Changing a minibinder against 4-coumarate--CoA ligase

The target is 4-coumarate--CoA ligase from Mesangiospermae.

Target sequence: MASHGDIGYVDVDDEVFIVDRMKELIKYKGFQVAPAELEALLISHPSIVDAAVISQKDEVAGEVPIAFVVRSDLKLNEVVVKEFISKQVVYYKRLHKVYFVDVIPRSSAGKIIRKDLRARLANSIA

Starting binder: DVAQLRYLLRRLLRKVRGMSPEQRSAQMKVYIAYFLRRYPDIDPQEMFRAFASLSSDPEIRAQFERVLRELAREQRQ

Here is the predicted structure of the unmutated complex.
């Protein structure tokens, strides 16, 4: 069997994936910021092993992008990460805050469990 | 747990694609050091077998093994 049956329902999975990404869009002063774009840029840094980006509510902007970063070099700090992103994106996509964590919570399929990150963020604000 | 390790090993493979041997070695040290800290009970041979199952390039596999052995030896203290 080279290709038997109906295995080509990838579009359904892609459509679900796209809807989830739209729900995760960050609305900074009316501009839309995609976490996946920032995550891909972050992971390209040689001292970043893994990364996740979520929204945080902000009284002025509505929402701001927040990064959680697994770093390999403890000398990597928030200023360096913010500068790395700022050189590659327009101003409204810049990171508001960077938290360093030991692990990004992921499902067995590798999907970021953003609910856990939002809970962690909510606890740290209090 | 093994699935999350394989995901990150795939990430490493994508990241080192097209790098020089020197750049690859540096990135492997970064990821392997992280793996050993994150998964302190993992058998280094199990980690290597997982990596080898993902890469068909014998040079990359040998390089990963060398870096892994060096870092695992340092951690045994």
């Amino acid at each position: 069997m080279a290709s038997h049956g109906d295995i080509g329902y990838v579009d359904v999975d892609d459509e679900v994936f796209i809807v989830d990404r739209m729900k995760e869009l960050i609305k900074y002063k009316g501009f839309q910021v995609a976490p996946a774009e920032l995550e891909a840029l972050l992971i390209s840094h040689p001292s970043i092993v893994d990364a996740a980006v979520i929204s945080q509510k902000d009284e002025v902007a509505g929402e701001v992008p927040i990064a959680f970063v697994v770093r390999s070099d403890l000398k990597l700090n928030e200023v360096v990460v913010k500068e790395f992103i700022s050189k590659q994106v327009v101003y409204y996509k810049r990171l508001h805050k960077v938290y360093f964590v030991d692990v990004i919570p992921r499902s067995s399929a590798g999907k970021i469990i953003r609910k856990d990150l939002r809970a962690r963020l909510a606890n740290s604000i209090a | 747990d093994v699935a999350q390790l394989r995901y990150l090993l795939r990430r490493l493979l994508r990241k080192v694609r097209g790098m020089s041997p020197e750049q690859r070695s540096a990135q492997m040290k970064v990821y392997i050091a992280y793996f050993l800290r994150r998964y302190p009970d993992i058998d280094p041979q199990e980690m290597f077998r997982a990596f080898a199952s993902l890469s068909s390039d014998p040079e990359i596999r040998a390089q990963f093994e060398r870096v892994l052995r060096e870092l695992a030896r340092e951690q045994r203290q």

Every structure and every effect on binding described here is computed, not measured.

Q: Trial 1 makes Q27M/Y31F in helix 2 of the starting binder, the first incumbent. What happens?

A: Predicted affinity falls sharply. Binder Q27 and Y31 rest against target P46 and V49, respectively, and hydrogen-bond to their backbones. Methionine lacks the amide and phenylalanine the hydroxyl, so losing those bonds is a plausible cause, though the variant has no reliable bound structure to confirm it. The incumbent stays.

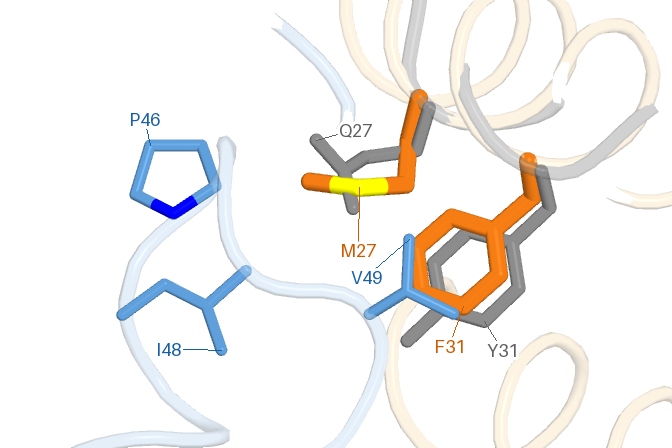
Y31F and Q27M are laid onto the earlier pose near target P46, I48 and V49, with old side chains gray, new ones orange and target residues blue. Throughout, dashed lines are the polar contacts of just the one model drawn; the description keeps to bonds found in a majority of the models.

Q: How does the binder fare in trial 2, with Q4L/Y34R?

A: It is expected to be a much weaker binder, and both changes are dropped. Binder Q4 hydrogen-bonds to the backbone of target R106, while binder Y34 covers target V49 and V70 and bonds to the D102 backbone. Leucine cannot replace an amide's bond, and arginine brings charge to a nonpolar patch. Either could be why the variant's placement becomes uncertain.

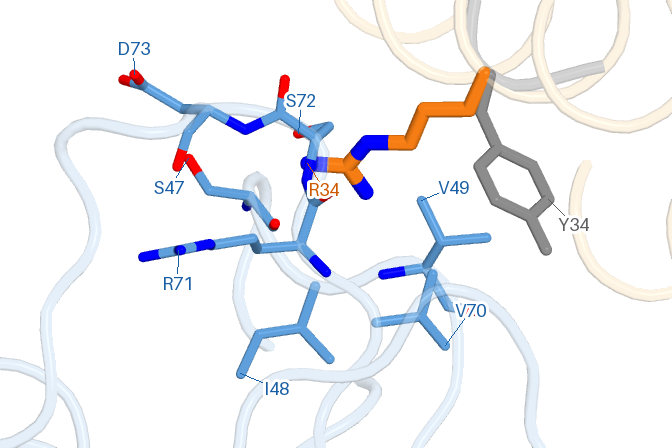
Y34R is overlaid on the earlier pose beside target S47 to V49 and V70 to D73.

Q: Trial 3 combines Q4L/R11K in helix 1. What is the effect?

A: The pair is predicted to diminish binding and is not kept. Binder R11 lies against target I43, near the similarly charged target R106. Lysine retains that charge but has less reach and less capacity for hydrogen bonding. With the binder's Q4 amide also gone and no dependable complex to inspect, the cause stays open.

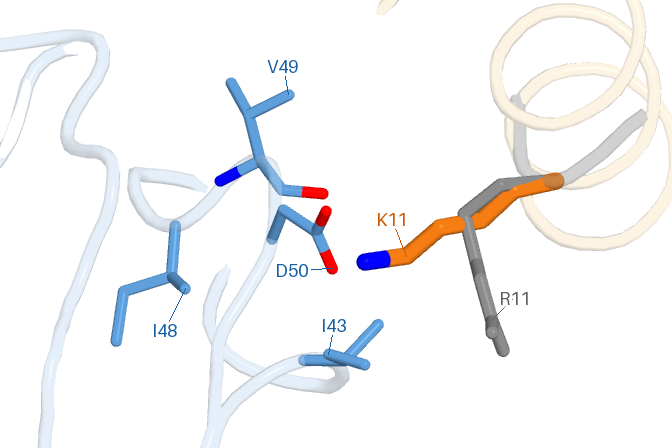
R11K is set on the earlier pose with target I43, I48, V49 and D50.

Q: What does Y7R/R37L do in trial 4?

A: The modelled interaction gets far weaker, so the incumbent remains. Binder Y7, in helix 1, hydrogen-bonds to target R106 and nestles against R106 and G110, whereas binder R37, in helix 2, has no consistent partner. The variant cannot be placed with confidence, but an arginine facing target R106 would plausibly be repelled.

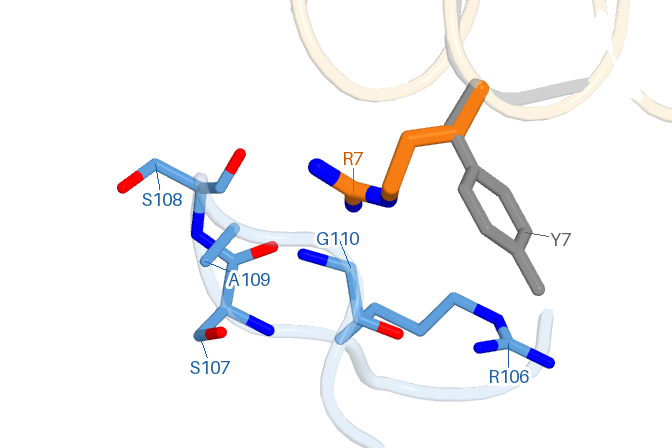
Y7R is laid onto the earlier pose next to target R106 through G110.

Q: Trial 5 introduces R11M/Y34L. How does it compare with the incumbent?

A: It is predicted to be very harmful and is discarded. Methionine removes the binder's positive charge near target R106, but also arginine's hydrogen-bond donors. Leucine suits target V49 and V70 chemically, yet cannot bond to the target D102 backbone as tyrosine does. No clear binding mode emerges, which suggests that nonpolar character alone is insufficient for this pair.

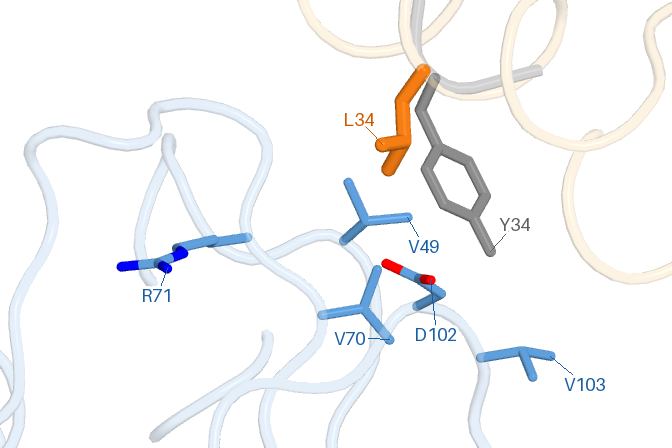
Y34L appears on the earlier pose among target V49, V70, R71, D102 and V103.

Q: In trial 6 the changes are K15H/R37K. Which way does the prediction move?

A: Predicted affinity falls, and the incumbent holds. Binder K15, in helix 1, touches target S44 and hydrogen-bonds to the backbones of target I43, H45 and I48. A lysine amine suits the carbonyls exposed where a helix ends, and histidine is shorter and mostly neutral. This is only an inference, since the new arrangement is uncertain and R37K comes along too.

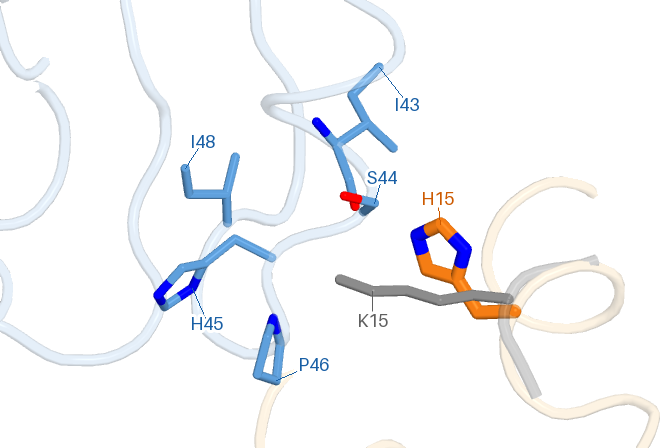
K15H is superimposed on the earlier pose by target I43 to P46 and I48.

Q: What follows from Y7R/R37F in trial 7?

A: Binding is predicted to diminish greatly, and neither change survives. As in trial 4, the binder gives up the ring lying against target R106 and G110, and it has no convincing position on the target. An aromatic residue at binder position 37 offers no more rescue than leucine does.

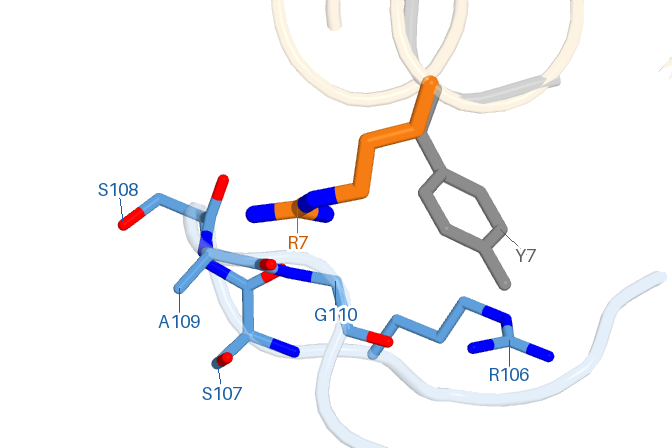
Y7R is shown on the earlier pose alongside target R106 through G110.

Q: Trial 8 makes Y7N/V30M. What is the result?

A: The variant is expected to be a weaker binder and is set aside. Asparagine can hydrogen-bond, but lacks tyrosine's broad face for target R106 and G110. Binder V30, in helix 2, sits against target S72, where methionine may be too long. The modelled complex is too uncertain to favor either explanation.

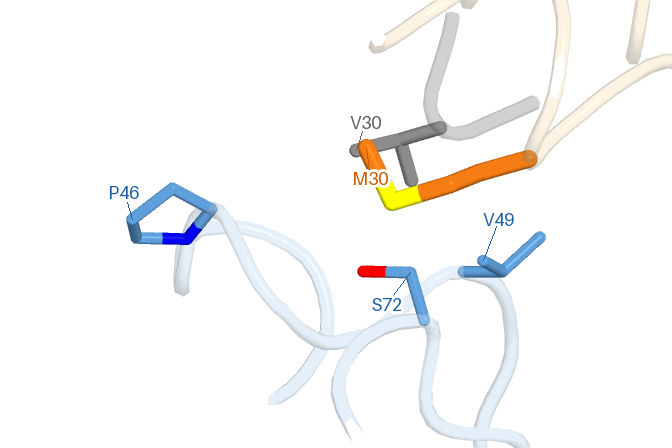
V30M is shown with target P46, V49 and S72.

Q: Trial 9 changes neighbors in helix 2, R37D/R38M. How does it fare?

A: Predicted affinity falls steeply, leaving the incumbent in place. Binder R37 has no lasting contact and binder R38 only grazes target D102 and V103, so the old contacts do not explain so large a loss, and the new ones are unresolved. Making this stretch more negative near target D102 may contribute.

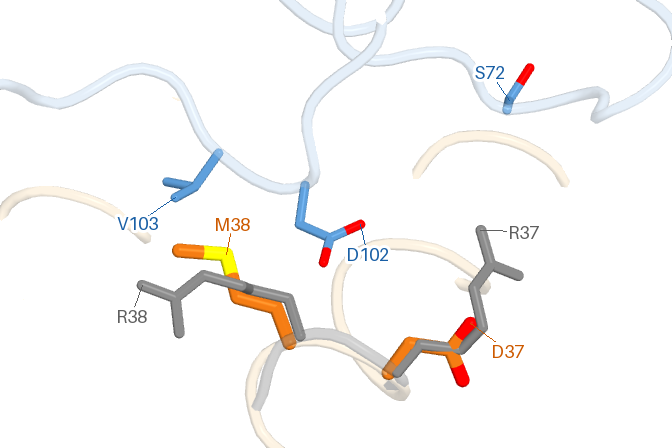
R37D and R38M are laid onto the earlier pose near target S72, D102 and V103.

Q: What happens with L8M/R38E in trial 10?

A: The modelled interaction gets much weaker, and the pair is rejected. Binder L8, in helix 1, leans on target D50, and methionine alters the shape of that contact. Glutamate at binder position 38 would put a negative charge near target D102. Repulsion is a reasonable guess, with no trustworthy structure to check it against.

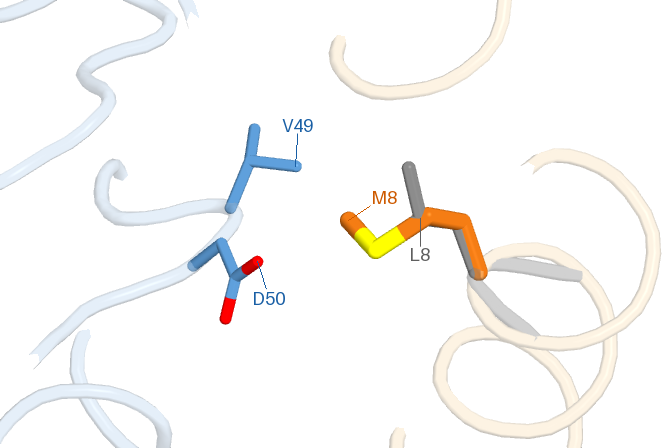
L8M is overlaid on the earlier pose beside target V49 and D50.

Q: Trial 11 puts L8F/R11P into helix 1. What is expected?

A: This combination is predicted to be severely harmful, and the incumbent stays. Proline lacks the backbone NH that a helix needs, so it may distort helix 1 as well as remove binder R11's contact with target I43. Phenylalanine may also crowd target D50. The variant finds no well-defined place on the target.

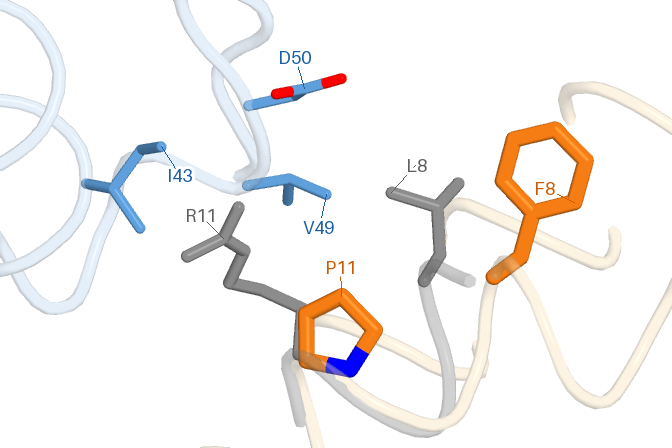
R11P and L8F are set on the earlier pose with target I43, V49 and D50.

Q: How does Y7R/S53E perform in trial 12?

A: It is predicted to diminish binding and is not adopted. Binder S53, in helix 3, has no regular target contact, and Y7R again removes the ring beside target R106. The loss is smaller than in trials 4 and 7, for reasons the uncertain complex cannot reveal. Still, Y7R loses with each partner, which points toward that shared change.

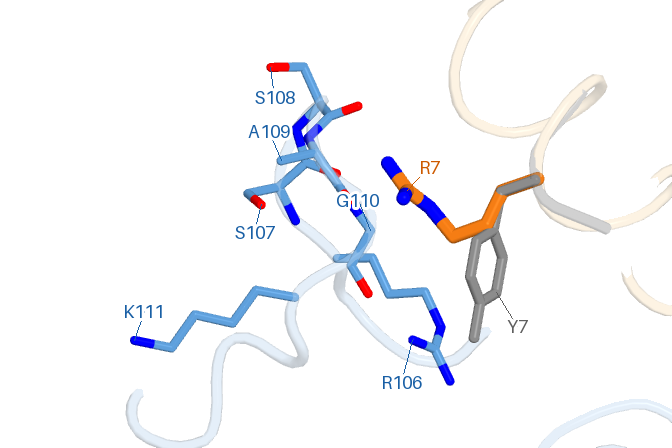
Y7R is superimposed on the earlier pose near target R106 through K111.

Q: Trial 13 tests Q27L/Y31M. What comes of it?

A: A far weaker binder is expected, so nothing carries forward. Neither new side chain can reproduce the hydrogen bonds to the backbones of target P46 and V49. Although the bound geometry is doubtful, the result agrees with trial 1 in suggesting that these binder positions should not both lose their polar groups.

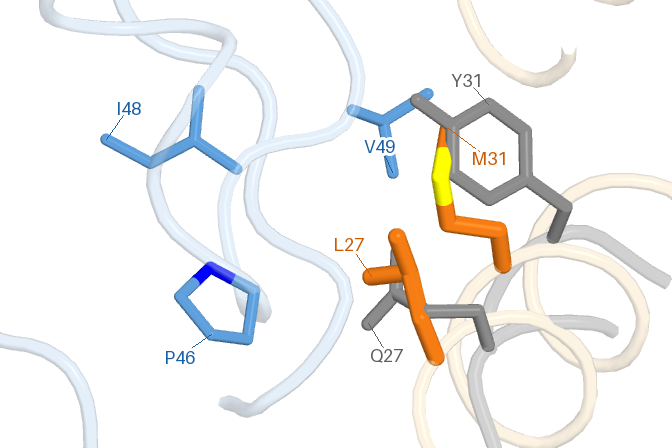
Y31M and Q27L are shown beside target P46, I48 and V49.

Q: What is the effect of R11W/R37I in trial 14?

A: Predicted affinity falls a long way, and the starting binder remains the incumbent. Tryptophan puts a rigid, bulky ring where binder R11 reaches target I43 with a flexible chain. Poor fit is possible, but the variant has no dependable placement, and losing binder R37 may matter too.

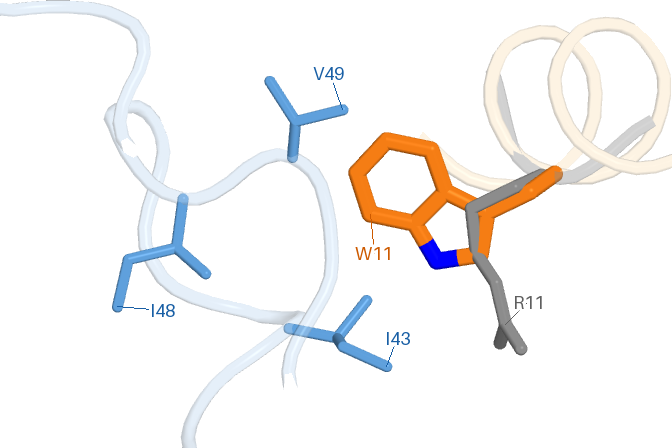
R11W appears on the earlier pose with target I43, I48 and V49.

Q: Trial 15 makes Q4Y/I60V. How does the binder fare?

A: The pair is predicted to boost binding greatly, and both changes enter the new incumbent. Where binder Q4 bonds to the target R106 backbone, Y4 hydrogen-bonds to target D50 and the I104 backbone and lies against D50, V103 and R106. Elsewhere, binder L8 gains contact with target V49, and binder R11 and R37 bond to the backbones of target V49 and R71, respectively, while binder Q27 loses its packing against target P46. Binder position 60, in helix 4, has no stable contact before or after. Tyrosine's combination of a broad ring and a polar tip is thus the likelier cause, though no variant isolates it.

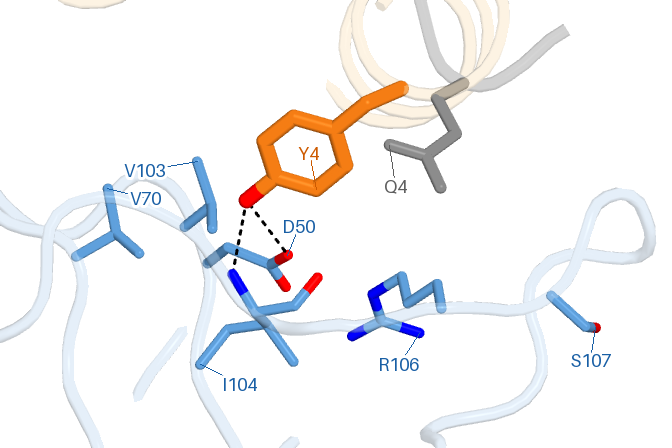
Q4Y is shown among target D50, V70, V103, I104, R106 and S107.

Q: Trial 16 adds S25R/K29R to helix 2 of this incumbent. What happens?

A: The modelled interaction gets much weaker, and the changes are dropped. Neither binder position engages the target consistently, before or after. Binder R38 does lose its contact with target V103, but the contacts offer little to explain a loss this large.

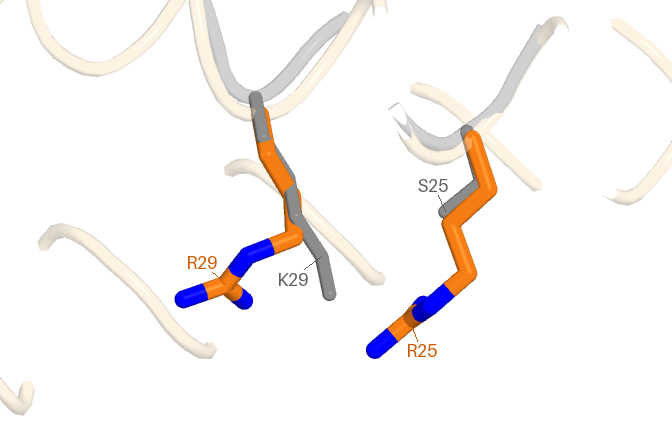
S25R and K29R are shown with the old binder laid onto the new pose and no target residue near enough to draw.

Q: What does Y7T/P44A do in trial 17?

A: It is predicted to be very harmful, so the incumbent stands. Binder T7 keeps none of tyrosine's contacts with target R106 and G110, and the binder shifts. Its D1 meets target S108, and its Y4 leaves target V103 and I104 to bond with R106 and touch G110, while its L8 loses target V49. Binder Y4 seems to take over the vacated site at the expense of its own. Binder position 44, in helix 3, has no steady partner either way, though an indirect effect of P44A remains possible.

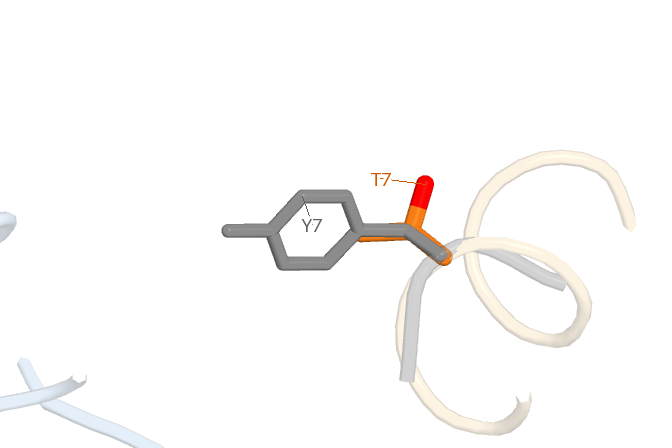
Y7T is shown with the old binder laid onto the new pose and no target residue within drawing range.

Q: Trial 18 introduces V30A/S56G. Which way does the prediction move?

A: Predicted affinity rises, and this variant becomes the incumbent. Binder V30 rests on target S72, whereas the smaller A30 only brushes target P46 and S72. Binder position 56, in a loop, has no persistent contact in either form, and binder L8 loses its contact with target V49. These contacts do not explain the gain. Alanine's greater preference for helices may help, but its effect cannot be separated from that of S56G.

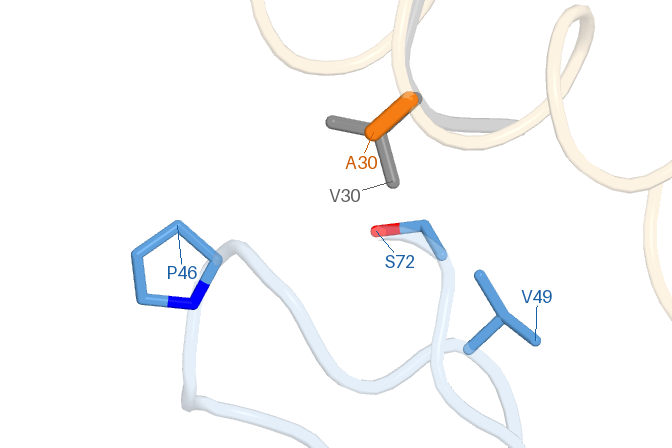
V30A is shown near target P46, V49 and S72.

The best design overall carries Q4Y/V30A/S56G/I60V and is expected to be a much stronger binder than the start, with a confidently modelled interface.

Final binder: DVAYLRYLLRRLLRKVRGMSPEQRSAQMKAYIAYFLRRYPDIDPQEMFRAFASLSGDPEVRAQFERVLRELAREQRQ

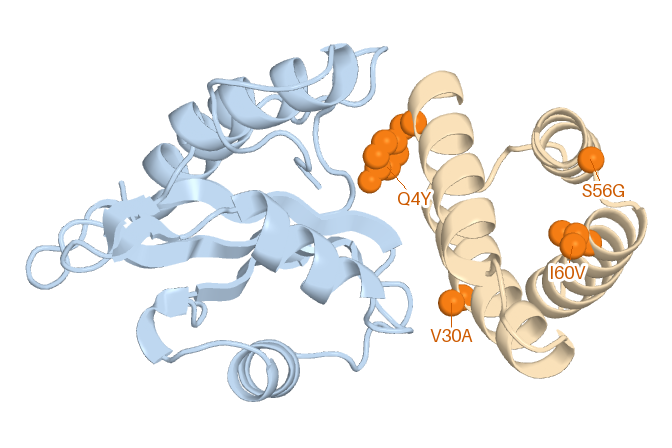
The whole final complex is shown with the target pale blue, the binder pale orange and the side chains that differ from the start as orange spheres.

Against this target, the predictions favor side chains on binder helices 1 and 2 that combine close packing with hydrogen bonds, often to the target's backbone. In helix 1, that means tyrosine at position 4 for target D50, V103, I104 and R106, and tyrosine at 7 for target R106 and G110. Binder L8 rests on target D50, and binder R11 touches target I43, bonds to the V49 backbone and forms a salt bridge with D50. Binder K15 supplies a long, charged donor for the backbones of target I43, H45 and I48.

In helix 2, the favored design keeps binder Q27 for the target P46 backbone, binder Y31 against target V49, and binder Y34 for target V49, V70 and the D102 backbone, with a small residue at position 30. Binder R37 bonds to the backbones of target R71 and S72 and touches L74, while binder R38 lies against target V103.

Because the changes come in pairs, each single-position preference is an inference. The predictions argue against replacing binder Y7 or Y34, stripping the polar groups from positions 27 and 31 together, substituting R11 or K15, and putting acidic residues at 37 or 38. They also favor caution at positions with no target contact, since changes there can still move predicted affinity a long way.